A phenylalanine on a strand of the target, flanked by a lysine and a leucine, marked the site addressed by this nanobody. The target was an HNH endonuclease from a Chloroflexota bacterium, possibly a single domain of it.

Target sequence: MSRISRKLRSRIAAQARYRCGYCQTQEIVSGIPLTVEHIKPIAHGGSDNEENIWLSCRLCNETKGTLEKFLDAKTGKVVPLFNPRTQLWGEHFTWDETAVIIAGKTAVGRATVAALSLNSELRVRSRAIWVEAGWHPPSGFDKKDEL

Starting nanobody: QVQLVESGGGLVQAGGSLRLSCAASGNISKYDLMGWYRQTPGSQRELVATILRKSFDYAGNTNYVDSVKGRFTISGDNAKNTVYLQMSSLKPEDTAVYYCNLINLELVESGNYDYWGQGTQVTVSS

Here is the predicted structure of the unmutated complex.
Amino acid sequence: MSRISRKLRSRIAAQARYRCGYCQTQEIVSGIPLTVEHIKPIAHGGSDNEENIWLSCRLCNETKGTLEKFLDAKTGKVVPLFNPRTQLWGEHFTWDETAVIIAGKTAVGRATVAALSLNSELRVRSRAIWVEAGWHPPSGFDKKDEL
Amino acid sequence: QVQLVESGGGLVQAGGSLRLSCAASGNISKYDLMGWYRQTPGSQRELVATILRKSFDYAGNTNYVDSVKGRFTISGDNAKNTVYLQMSSLKPEDTAVYYCNLINLELVESGNYDYWGQGTQVTVSS
């Protein structure tokens, strides 16, 4: 499998604000580098082109595997997984009031929560610790920089 | 042909528990998920829980409708092609006929609902 260029990876990392495209885990908080995420897996004919790649945490990457679709339990329909390159996270997901649960707002969001186990016990326990430490949820977009 | 046989239903008091089983026979290699559905008279079948077949042995990739989260647990046994639903803290609104089903993530919706068993009745008294 070919590696993407360092320039391309750096550009995508900045676009993703160093957060997993699915669960929003911050690289600096977890201490684990994000991995290259193929929207369409290479095994299914996906490319290394920019339109087919993003970043994800290792756990989301491994849990997703080669899945491209999943069942939405609420509607009973099979829908595509969330595409972090082309779709907005806040249109499909929200944090609950404690910031430890990712709730799906749409069929795509709910199917993605299920497919990637975004609220597994270990994930929820980790987020709870990060909230207590003041490191979670991510808030970089809403925070004004000091000059 | 694929056949699905549900069992384990019965009458139970509110707060009680039941364990449902669904054995699949035939060639199910093309199906990605096994799932439980339930139906009350006058309603459409609703999904209850699903499990990815490749993760039967890991307890991974499970999904539940909100009304059963924390009370129901889906699991499977690859050697027996069997899925289970452990139901606890049962409520009268859980009363329904429970069915299992096979899901191929690449098929159109109609293809995913071709194989239904006879179902198993769960009745929860107050």

Every binding outcome here, like every structure, came from prediction rather than measurement. Numbering is sequential along each chain and follows no antibody scheme. All mutations were in the binder, and each mutant was built from and compared with the template, meaning the best design up to that point.

## Mutant 1

Leu107Lys changed a CDR3 residue with no stable target contact. Introducing it left the predicted affinity about the same, and it was not kept. The lysine found no partner either, which probably explains the indifference.

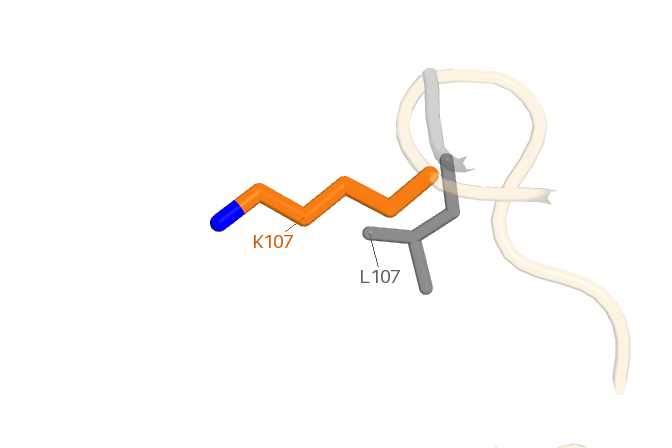
Leu107Lys, with the old side chain gray and the new one orange; target residues, blue in the close-ups, were too distant to draw here. Each close-up shows one of several predicted models, with close polar atoms joined by dashes; the description keeps to bonds found in a majority of the models.

## Mutant 2

Leu105Phe+Glu106Leu altered CDR3, where Leu105 lay against target Phe70 and Val78, and Glu106 formed a salt bridge with target Lys69. The modeled complex suggested looser binding than the template's. Phe105 kept both partners and added target Leu67 and Lys69, while Leu106 only grazed target His44. The binder shifted, and its Glu109 took over the salt bridge. Either the added bulk or the lost acid could have been responsible.

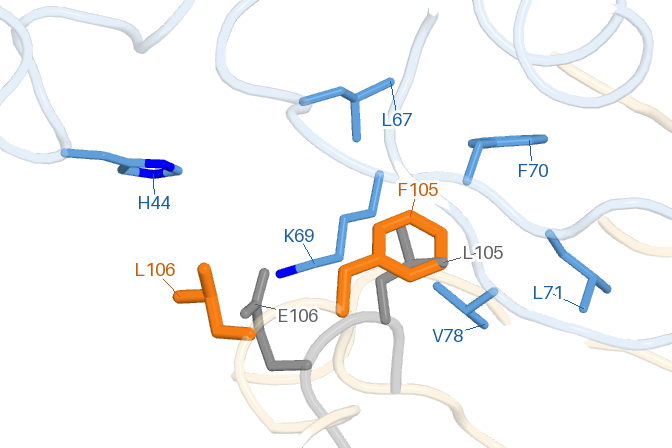
Leu105Phe+Glu106Leu with target His44, Leu67, Lys69, Phe70, Leu71 and Val78.

## Mutant 3

Leu105Ser replaced only the leucine resting on target Phe70 and Val78. This mutant's predicted binding fell far below the template's. No reliable binding mode emerged, probably because a small, polar serine cannot cover those hydrophobic side chains.

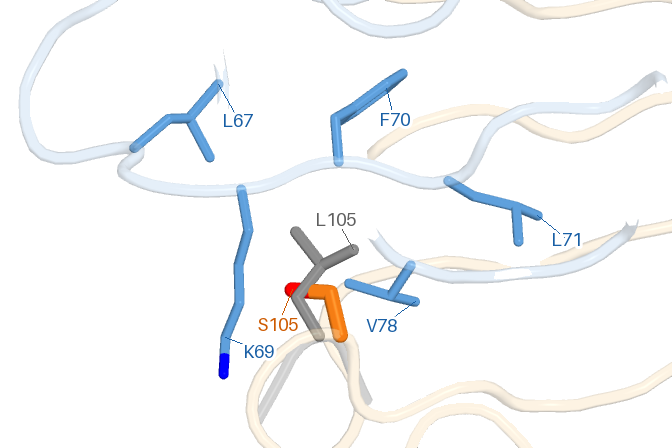
Leu105Ser with target Leu67, Lys69, Phe70, Leu71 and Val78.

## Mutant 4

Tyr58Gly+Glu106Asp removed a CDR2 ring with no lasting contact and shortened the acid paired with target Lys69. Introducing the pair increased predicted affinity, and this became the template. Asp106 kept the salt bridge, and binder Glu109 also paired with Lys69. Binder Val108 reached target Val78, and the backbone of binder Asn61 hydrogen-bonded to target Ser117, although binder Tyr113 lost its bond to the target Gly76 backbone. The shorter acid may have reseated CDR3, but neither mutation was tested alone.

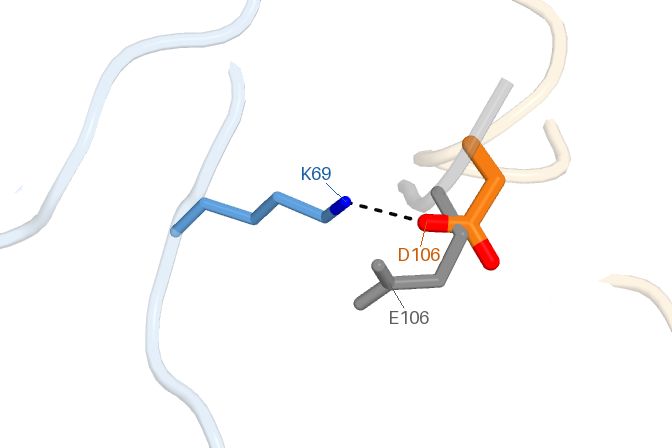
Glu106Asp beside target Lys69.

## Mutant 5

Glu109Trp replaced the CDR3 acid that now paired with target Lys69 and touched target Val78. The model indicated looser binding. Trp109 lay against target Lys77 instead, the new contacts of binder Val108 and Asn61 disappeared, and the Tyr113 bond returned. A bulky neutral ring was apparently a poor trade for the charge pair.

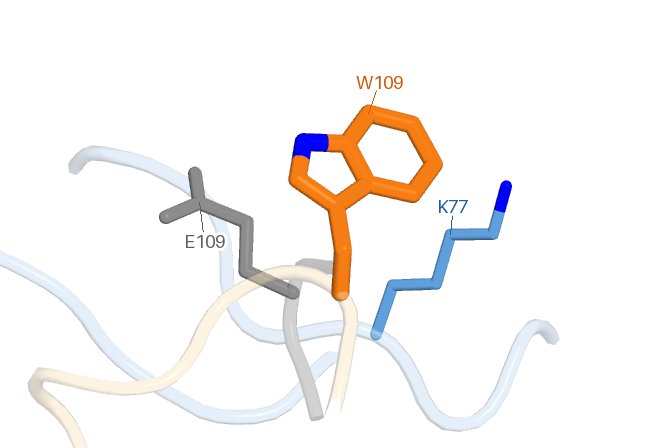
Glu109Trp near target Lys77, with the old binder laid onto the new pose.

## Mutant 6

Leu33Trp enlarged a CDR1 residue touching target Phe70. In predicted binding, the mutant greatly underperformed the template. It could not be placed with confidence, which suggested too little room for an indole beside the target's ring.

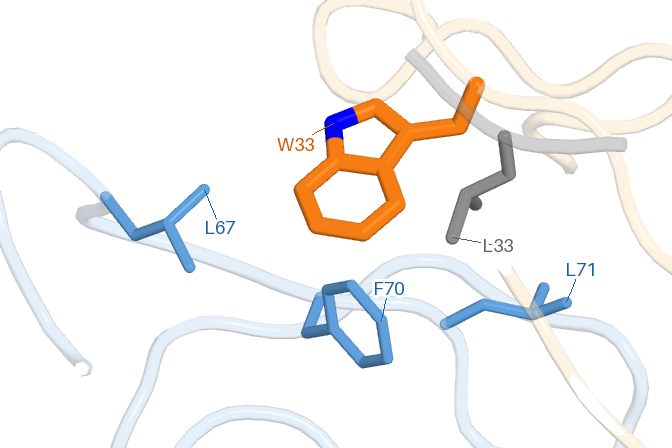
Leu33Trp with target Leu67, Phe70 and Leu71.

## Mutant 7

Tyr31Asn exchanged a CDR1 tyrosine that had no consistent partner. Introducing it raised the predicted affinity, making this the template. Asn31 hydrogen-bonded to target Thr66 and leaned on target Leu67. Binder Leu52 also met Leu67, and binder Lys54 bonded to the backbone of target Thr63 and Lys64, while some contacts with target Leu71 and Ser117 were lost. A compact amide seemed to fit this target loop better than a large ring.

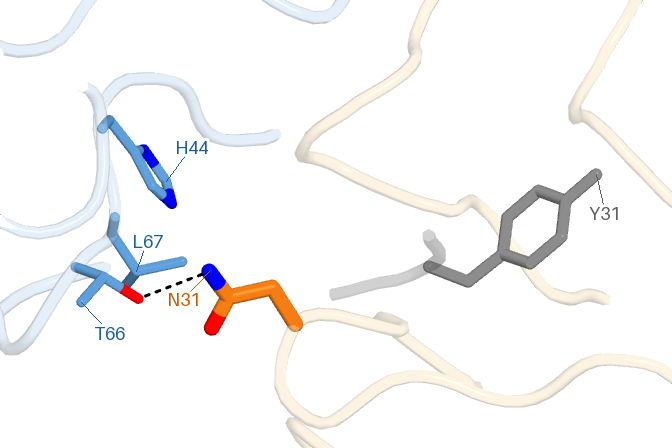
Tyr31Asn with target His44, Thr66 and Leu67, the old binder superimposed on the new pose.

## Mutant 8

Arg53Lys swapped basic residues at a CDR2 position without a steady contact. The modeled complex suggested essentially unchanged binding, so the template stayed. Lys53 was equally unengaged, as might be expected of a conservative change outside the contact surface.

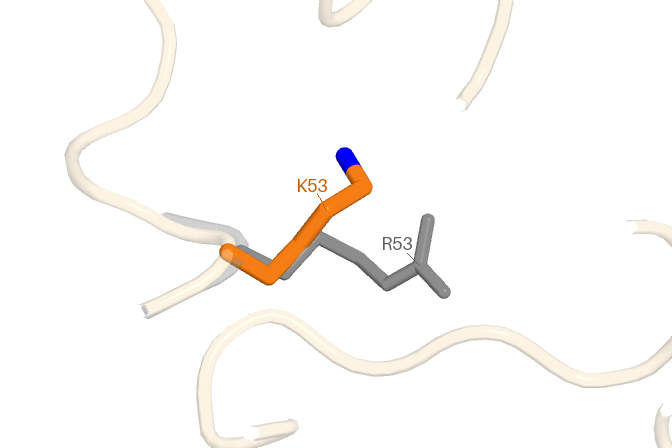
Arg53Lys, with no target residue near enough to draw.

## Mutant 9

Leu33Ile+Asp106Gln changed the leucine lying against target Phe70 and Leu71, and an aspartate that by now only brushed target His44, Thr66 and Lys69. The mutant's computed binding was far weaker than the template's. Ile33 kept both partners and Gln106 still brushed His44, so the contacts did not explain so large a drop. Isoleucine's branching or the lost charge might have contributed.

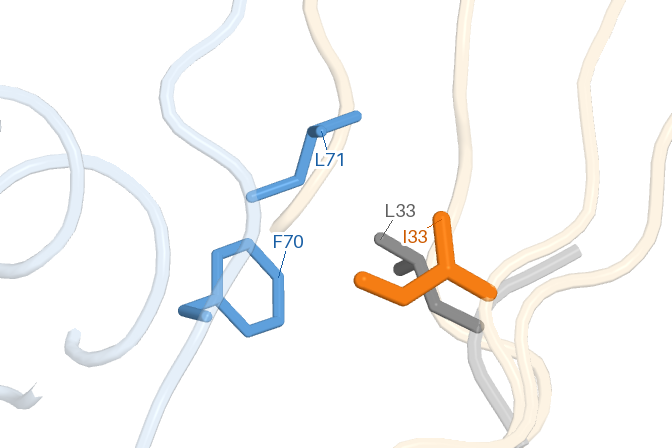
Leu33Ile with target Phe70 and Leu71.

## Mutant 10

Ile103Lys+Leu105Gly replaced two CDR3 residues touching target Val78, with Leu105 also covering target Phe70. Introducing them sharply decreased predicted affinity. No dependable pose remained. Stripping away the leucine and putting a charge beside a hydrophobic patch were both plausible causes.

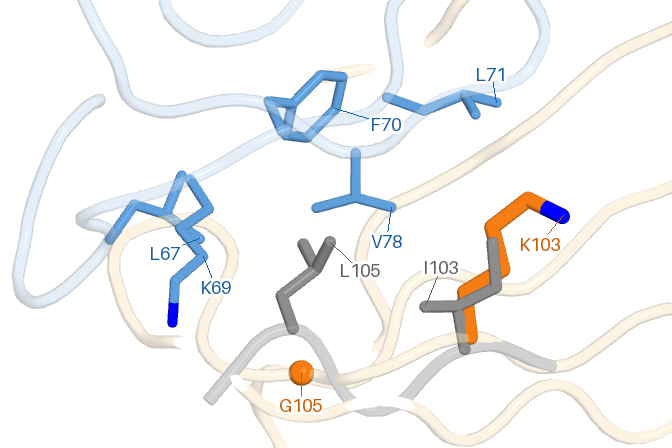
Ile103Lys+Leu105Gly laid onto the earlier pose, with target Leu67, Lys69, Phe70, Leu71 and Val78.

## Mutant 11

In Asn31Asp+Ile103Leu+Asp106Glu+Val108Ala, the old Asn31 had engaged target Thr66 and Leu67, Ile103 and Val108 had touched target Val78, and Asp106 had made only glancing contacts. The model pointed to looser binding. Asp31 merely grazed Thr66, Leu103 hardly reached Val78, and binder Lys54 lost its bonds to the target backbone. Ala108 still met Val78, and the Glu106 backbone bonded to target Lys69. Poorer fit at binder positions 31 and 103 was a possible cause, though neither was isolated.

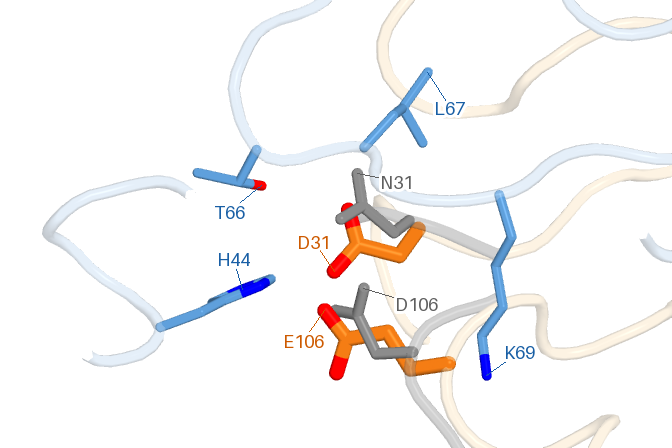
Asn31Asp+Asp106Glu with target His44, Thr66, Leu67 and Lys69.

## Mutant 12

Ser29Tyr+Lys54Ala+Glu109Asp+Asp114Asn spanned all three CDRs. Of the old residues, only Lys54 held stable contacts in the template, with the backbone of target Thr63 and Lys64. The mutant outperformed the template in predicted binding and replaced it. Asp109 formed a salt bridge with target Lys69, while the other three had no steady partners. The restored charge pair may have outweighed the lost hydrogen bonds, but the gain could not be assigned to one mutation.

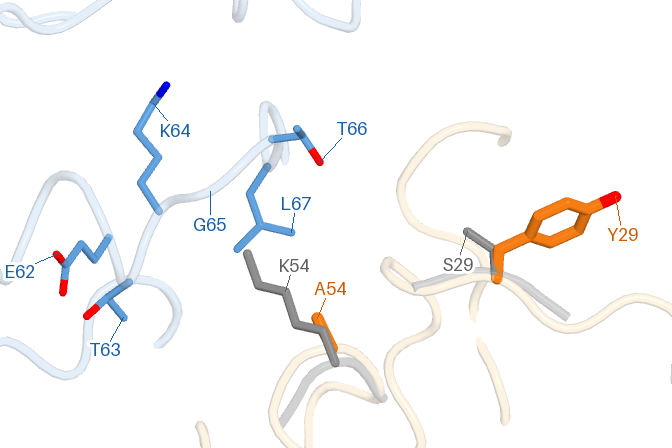
Ser29Tyr+Lys54Ala with target residues Glu62 through Leu67.

## Mutant 13

Asp106Asn neutralized a residue in slight contact with target His44 and Thr66. Introducing it lowered predicted affinity. Asn106 just brushed His44. Because the two side chains are nearly the same shape, charge probably mattered, perhaps through longer-range attraction to target Lys69.

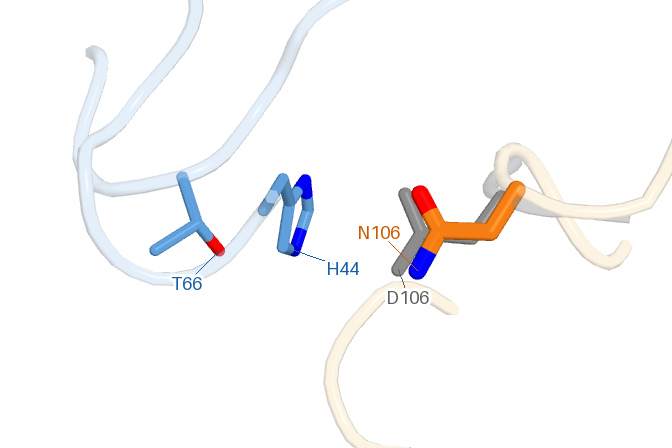
Asp106Asn with target His44 and Thr66.

## Mutant 14

Asn31Lys+Ile103Asp+Asp106Ser+Asp109Trp replaced, respectively, the partner of target Thr66 and Leu67, a contact with target Val78, the acid near target His44 and the bridge to target Lys69. Modeling suggested much looser binding. No trustworthy complex formed, presumably because hydrophobic and polar contacts were disrupted together.

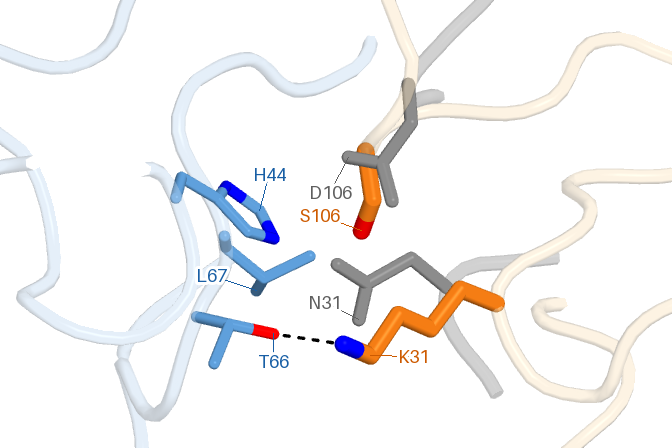
Asn31Lys+Asp106Ser with target His44, Thr66 and Leu67.

## Mutant 15

Leu52Phe+Leu105Asp changed the CDR2 leucine on target Leu67 and the CDR3 leucine on target Phe70 and Val78. The mutant's predicted binding fell far short of the template's. The binder adopted a different pose, with Phe52 against target Arg17 and Tyr18, and Asp105 salt-bridged to target Arg17 and Arg19. Burying an acid on the original hydrophobic patch was probably too costly, although Phe52 may have contributed.

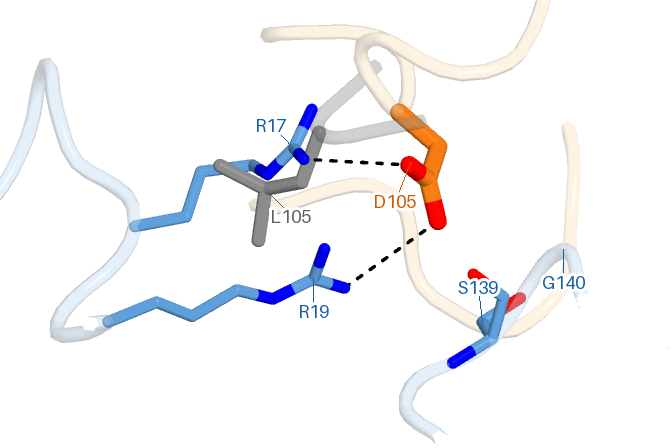
Leu105Asp with target Arg17, Arg19, Ser139 and Gly140, the old binder laid onto the new pose.

## The final design

Mutant 12 was the best overall, with a confidently modeled interface and far better predicted binding than the start. It carried Ser29Tyr+Tyr31Asn+Lys54Ala+Tyr58Gly+Glu106Asp+Glu109Asp+Asp114Asn.

Final sequence: QVQLVESGGGLVQAGGSLRLSCAASGNIYKNDLMGWYRQTPGSQRELVATILRASFDGAGNTNYVDSVKGRFTISGDNAKNTVYLQMSSLKPEDTAVYYCNLINLDLVDSGNYNYWGQGTQVTVSS

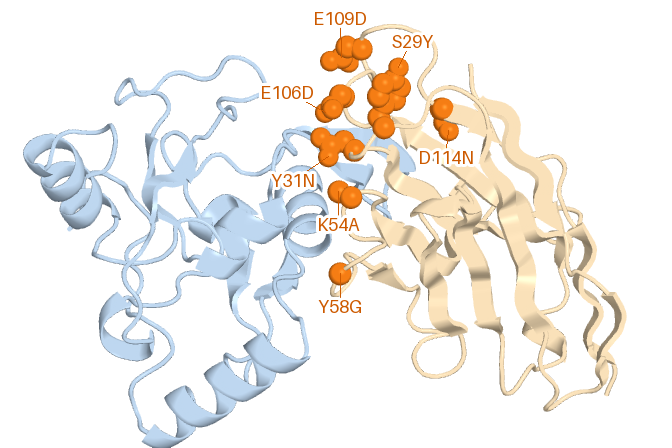
The final complex, with the target pale blue, the binder pale orange and side chains differing from the start as orange spheres.

## What the predictions favored

The predictions favored aliphatic side chains over the target's hydrophobic strand residues: binder Leu33 on target Phe70 and Leu71, Leu105 on target Phe70 and Val78, and Ile103 and Val108 around that same valine.

At the rim, they favored a small neutral amide at binder position 31, bonded to target Thr66 and sharing target Leu67 with binder Leu52. The best design also held aspartates at 106 and 109, the latter paired with target Lys69. In the binder framework, Asn61 and Asn63 bonded to the target backbone around Ala114, and Leu47 touched target Ala73, but these positions were never varied.

The changes to avoid, by prediction, were small or polar residues at binder position 105, tryptophan at 33 or 109, and loss of the negative charge at 106. Charges at 103 also fared badly, though only tested in combination. Swaps to lysine at the unengaged positions 53 and 107 made little difference.